A phenylalanine on a loop of the target, a NinB family protein from Oceanospirillales, lay at the heart of the site, where several side chains of the starting nanobody met it. All structures and outcomes here were computed rather than measured, with each mutation's effect inferred from how a model rated the predicted interface.

Target sequence: MTKEVVIRVDSIKGAQFALSRASAAISKGIEAGPIEVVLRRPGKSRLQEEKYHAMIGDIHRQCFRGYSVEGVKAVLVNQFAHEMEEQGTPLSKPGERVWDWVLQSPVYVRPSTTKFRKAEAAAFMEFLYATGAELEVAWSEPALKAYSEFKEAA

Starting nanobody: QVQLQESGGGSVQPGGSLTLSCAASGYTGSIKYMGWFRQAPGKENEGVAAINTRSGAATYADSVKGRFTISRDNAKDTVYLRMNSLKPEDTAIYYCASSDRTFGGLLVNPYWGQGTQVTVSS

Predicted structure:
């Protein structure tokens, strides 16, 4: 199975570094055969995760230093899922408990943000914004941009 | 304003027990929650247990449920973590933390102790 090389370019300032990396990858890859270079926008699921991560990162850095980012994300997703259940609009793909027959105990599988429907993603963005306000988070420029882009698309 | 001092760390064989202590001093009247965290080599910091110092309600990470017990002595501003059935994967630096609020079981803007080493090896 041939693995793609993906190089993300987020800004014009970063483009020269990205082109240098791309050139090295092409030079190495051509040794094994022809190479295609594809310019495409990031995938929809990846773009959505980046918006969440900007806001989650601010919450984590300002309020939960000492915890892992993944741990903070898991807690935020679980609190969101709980709030949605209390509102009578549970997530379409909720967390689940899976029985481990060897350990004879349940294993909890938290909801995945990549599986949110459009309306759920919108609600999650609003949840993050409201949570940050409650925790007195000072939003960074990337987080404000992510939220404003969400509001414009809504 | 809040200082936390851990003690009770050390080395133990698998299956053994240790009890950690965390004594709070300073502006301890603001403390509503206390908890224990750990960081193993090459891993991210993780929460282990937390307790509401007023109600005594405790929460635990799934990896330690049934083996670890958090308790408190509010007269001494001290919390304890009794660790039973210790495993090599419990090896870590254990940190005490305190806060005046929580979110989703996490401590918000916690004060941290200096840490105490726990080593579980055969």

Residues were numbered sequentially along each chain, not by an antibody scheme. That phenylalanine, target F64, was touched by F103, L106 and V108 of the binder's CDR3 loop, while binder framework residues F37, E44, N45 and W112 lay along target G66 to S68. Each round was compared with the reference, the best design so far, initially the starting nanobody.

## Round 1: R101->Y and G104->L

Both CDR3 residues had made only glancing contact, binder R101 with target E134 and L135, and binder G104 with target V75 and Q79. Computed binding went down sharply. No reliable pose emerged, and the effects of the two mutations could not be separated.

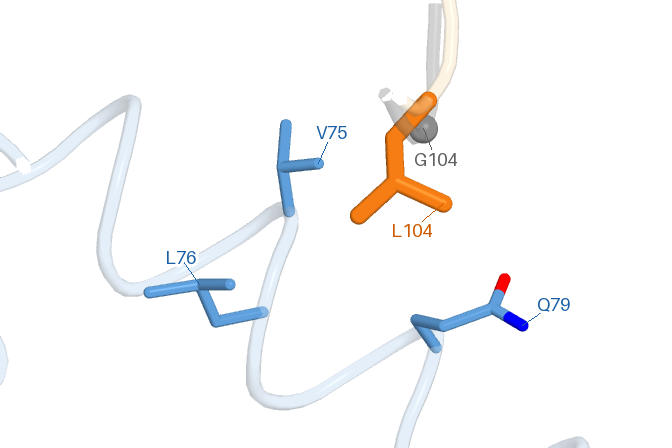
Binder G104->L beside target V75, L76 and Q79, with the old side chain gray, the new one orange and target residues blue. Dashes in these pictures mark polar contacts in a single prediction; the discussion ignores those that don't recur across predictions.

## Round 2: G104->D and N109->S

Binder G104 had grazed target V75 and Q79, and binder N109 had formed a backbone-to-backbone hydrogen bond with target C63. The pair was predicted to be deleterious. S109 kept that bond and D104 rested against target V75, but binder L106 lost contact with target V72. Either mutation could have been responsible.

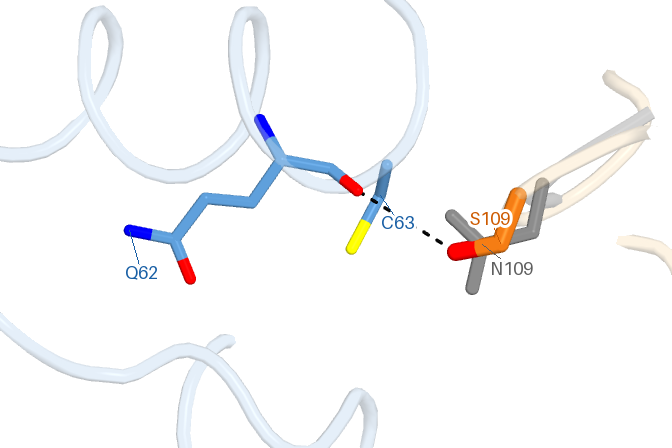
Binder N109->S beside target Q62 and C63.

## Round 3: F103->Q

Binder F103 had nestled among target F64, V75, L76, Q79 and T131. With glutamine, computed binding fell steeply. The nanobody could no longer be placed with confidence, probably because a flexible, polar amide was a poor substitute for a ring in this largely nonpolar pocket.

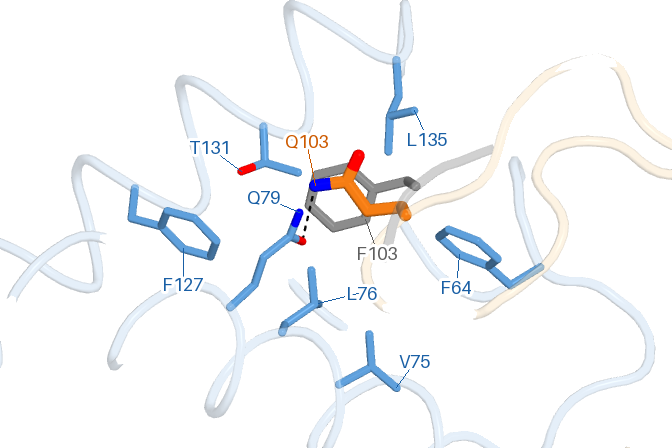
Binder F103->Q among target F64, V75, L76, Q79, F127, T131 and L135.

## Round 4: F103->D

Aspartate replaced the same binder ring, between target F64 and the neighbouring helices. The mutation was predicted to be strongly deleterious. Again there was no trustworthy pose. Besides removing hydrophobic surface, it would presumably have forced a charged group to shed water in an oily pocket.

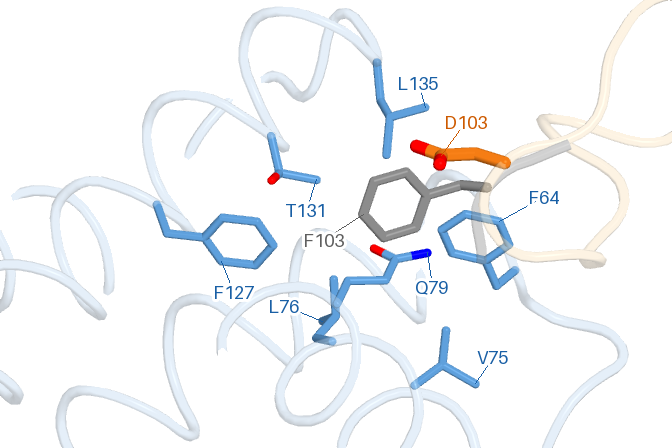
Binder F103->D among target F64, V75, L76, Q79, F127, T131 and L135.

## Round 5: P110->Y

Binder P110, late in CDR3, had only brushed target C63 and R65. The change was predicted to be neutral, and the reference kept proline. Y110 lay against target C63 and hydrogen-bonded to the backbone of target L135, while binder F37, N45 and R101 gained contacts with target G66, R65 and L135, respectively. The contacts did not explain why no benefit followed.

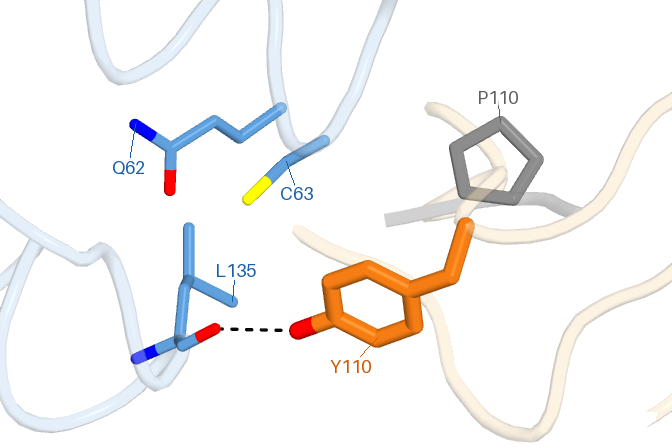
Binder P110->Y near target Q62, C63 and L135, with the old binder laid onto the new pose.

## Round 6: L106->I

Binder L106 in CDR3 had sat against target F64, Y67, V72 and V75. Computed binding dropped a long way, and no dependable pose was found. Isoleucine matches leucine in size and is also hydrophobic, so shape was the likely problem: branching next to the backbone may have suited neither the patch nor the loop.

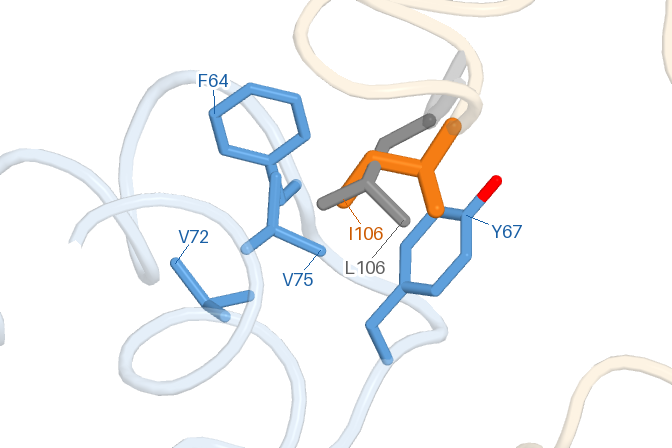
Binder L106->I beside target F64, Y67, V72 and V75.

## Round 7: L107->I

The next CDR3 residue, binder L107, had made a backbone hydrogen bond with target Y67. Isoleucine here was predicted to be severely deleterious, and the pose became uncertain. A backbone bond needs no particular side chain, so the new branch point may have acted indirectly, by disturbing the loop's conformation.

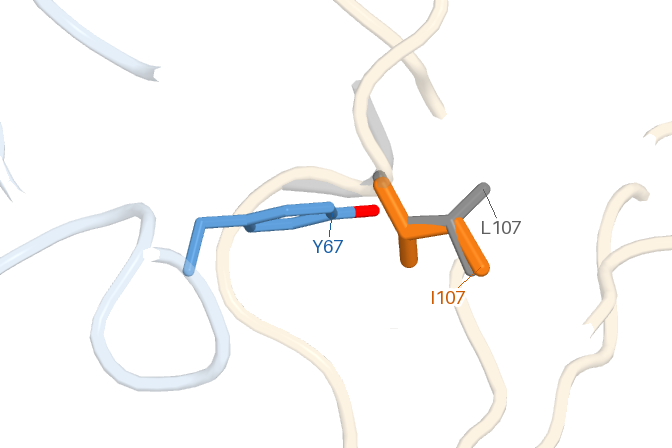
Binder L107->I beside target Y67.

## Round 8: L106->R

Arginine replaced the binder leucine that had covered target F64, Y67, V72 and V75. A large fall in computed binding followed, with no convincing placement of the nanobody. A long, charged side chain was probably ill suited to this nonpolar patch, which, given round 6, seemed to select for shape as well as chemistry.

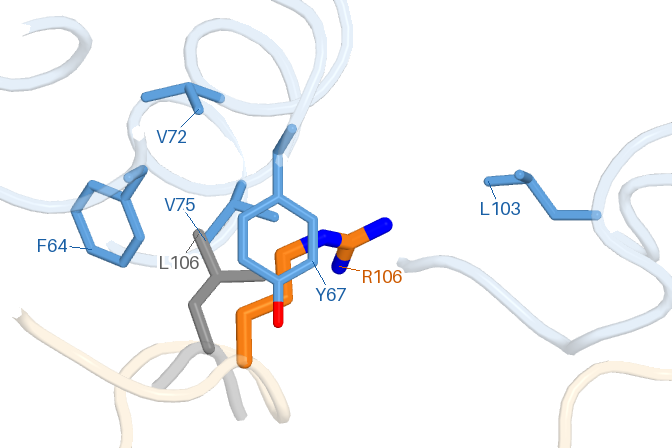
Binder L106->R beside the target's F64, Y67, V72, V75 and L103.

## Round 9: G104->D

Binder G104, in faint contact with target V75 and Q79, was now mutated alone. Computed binding went down. D104 again leaned on target V75, and this mutation could account for the loss in round 2 without N109->S. A carboxylate beside a nonpolar valine was a plausible cause.

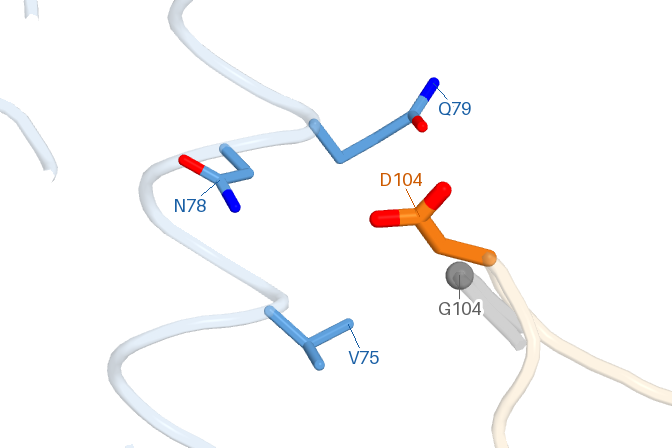
Binder G104->D beside target V75, N78 and Q79.

## Round 10: V108->T

In CDR3, binder V108 had contacted target F64 and L135. Threonine was predicted to be highly deleterious and left no reliable pose. The two side chains are nearly the same shape, so the likely cost was a hydroxyl in place of a methyl against a hydrophobic surface.

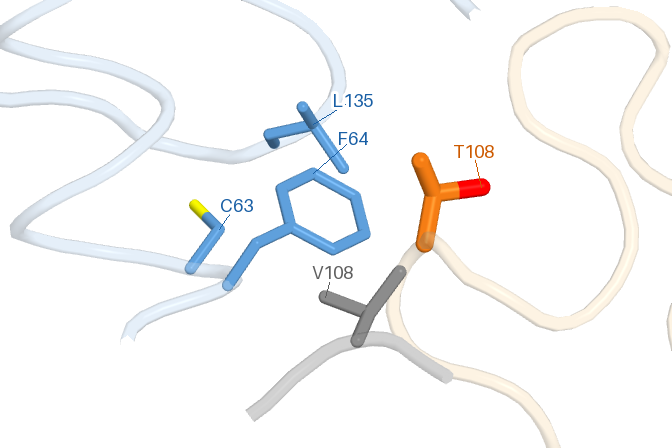
Binder V108->T beside target C63, F64 and L135.

## Round 11: L107->F

Phenylalanine replaced binder L107, whose link to target Y67 had been a backbone hydrogen bond. Computed binding went up, and this design became the reference. F107 kept the bond, while binder N45 stopped packing against target G66. These contacts did not explain the gain, though a ring may have supported the loop near Y67 better than leucine or isoleucine.

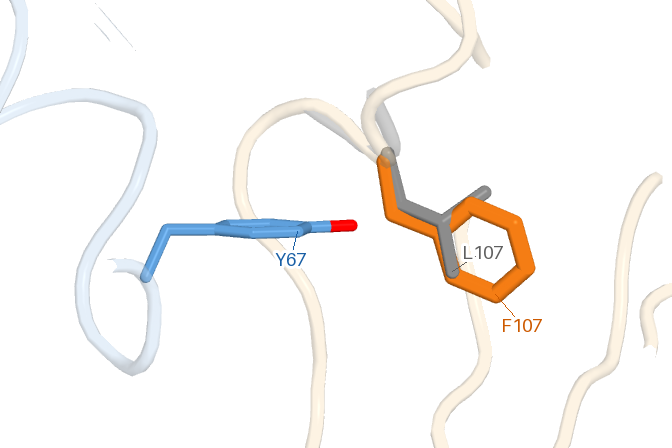
Binder L107->F beside target Y67.

## Round 12: F103->W

With F107 in place, tryptophan replaced binder F103 in the pocket lined by target F64, V75, L76, Q79 and T131. The mutation was predicted to be beneficial and was carried forward. W103 retained those partners and also reached target F127 and L135. The larger ring appeared to fill the hydrophobic pocket more completely, consistent with the losses for glutamine and aspartate.

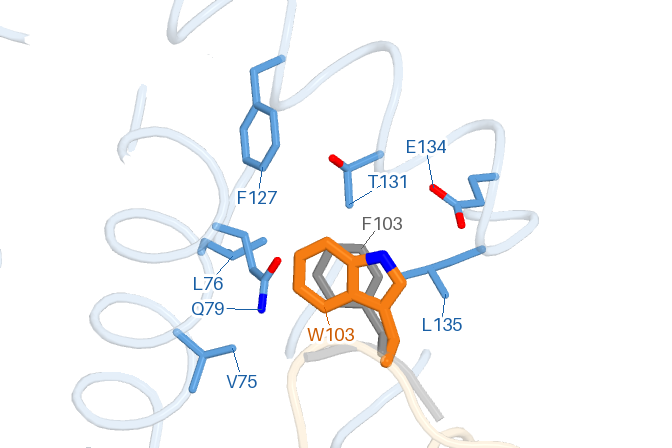
Binder F103->W among target V75, L76, Q79, F127, T131, E134 and L135.

## Round 13: F107->L

Binder F107, with its backbone hydrogen bond to target Y67, was returned to leucine in the design carrying W103. The reversal brought computed binding down, so F107 stayed. L107 made the same bond, suggesting that the advantage lay in the phenylalanine side chain, whichever ring occupied binder position 103.

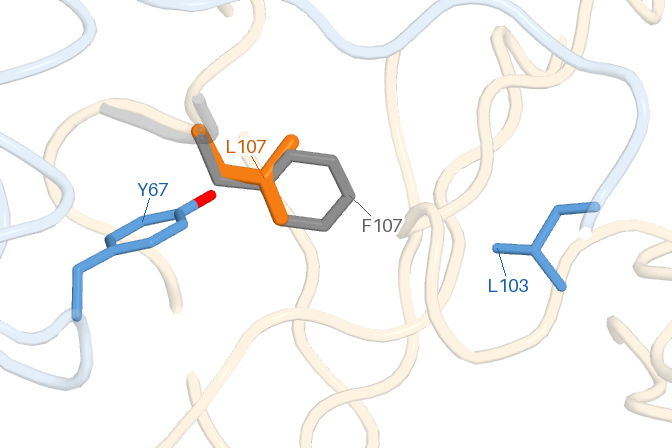
Binder F107->L beside the target's Y67 and L103.

## Round 14: R101->S

Binder R101 had only skimmed target E134 and L135. Serine was predicted to be strongly deleterious. S101 found no stable partner on the target, the pose shifted, and binder E44 lost a hydrogen bond to target S68 that the reference had made. Arginine may have steadied the pose through attraction to acidic E134 or by supporting CDR3, which would also fit the loss in round 1.

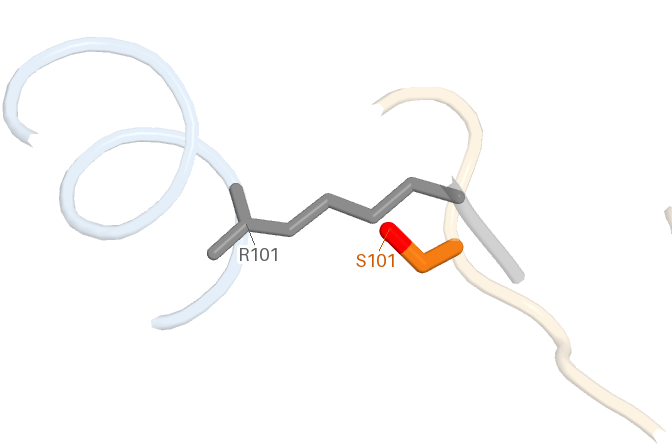
Binder R101->S, with the old binder laid onto the new pose and no target residue close enough to be drawn.

## Round 15: G104->S and N109->R

Binder G104 had lightly touched target V75 and Q79, and binder N109 had paired its backbone with that of target C63. Together the mutations raised computed binding, and both entered the reference. S104 hydrogen-bonded to target Q79. R109 kept the backbone pairing, lay against C63 and hydrogen-bonded to the backbones of target Q62, L135 and E136. A small, uncharged hydroxyl probably suited position 104 better than aspartate, and arginine is long enough to reach scattered carbonyls, but neither mutation was tested alone.

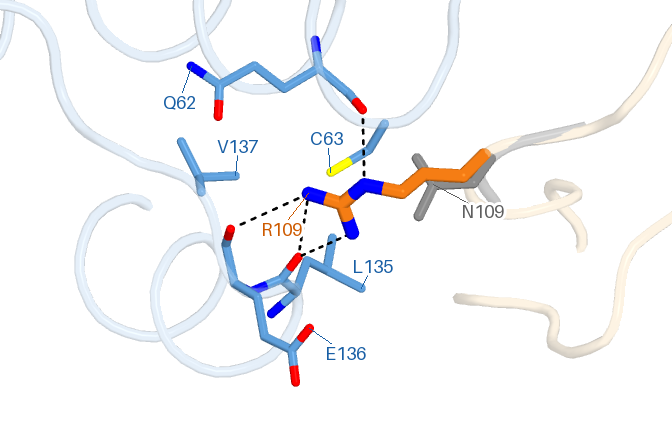
Binder N109->R among target Q62, C63, L135, E136 and V137.

## The resulting design

The best design came from round 15 and carried F103->W, G104->S, L107->F and N109->R. Its computed binding was far above that of the start, and its interface was predicted with confidence.

Final nanobody: QVQLQESGGGSVQPGGSLTLSCAASGYTGSIKYMGWFRQAPGKENEGVAAINTRSGAATYADSVKGRFTISRDNAKDTVYLRMNSLKPEDTAIYYCASSDRTWSGLFVRPYWGQGTQVTVSS

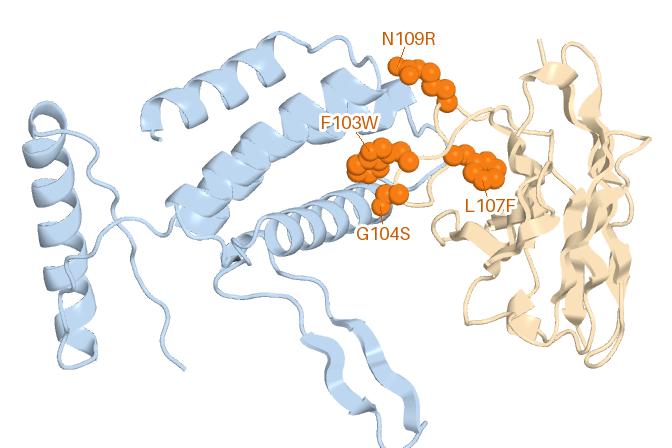
The whole final complex, with the target pale blue, the binder pale orange and side chains that differ from the start as orange spheres.

## What the predictions favored

The predictions favored a closely fitted hydrophobic CDR3 around target F64: a large aromatic at binder position 103, preferably tryptophan, with leucine at 106 and valine at 108. Phenylalanine was preferred at 107, and in the final model it packed against target Y67.

Around that core, they favored hydrogen-bonding side chains: binder R101, which finally reached the backbone of target E134, and the pair S104 and R109. The unmutated framework residues F37, E44, N45 and W112 held the target loop from R65 to S68.

The changes to avoid in the binder were polar or charged residues at 103, 106 and 108, isoleucine at 106 or 107, aspartate at 104, and loss of the arginine at 101.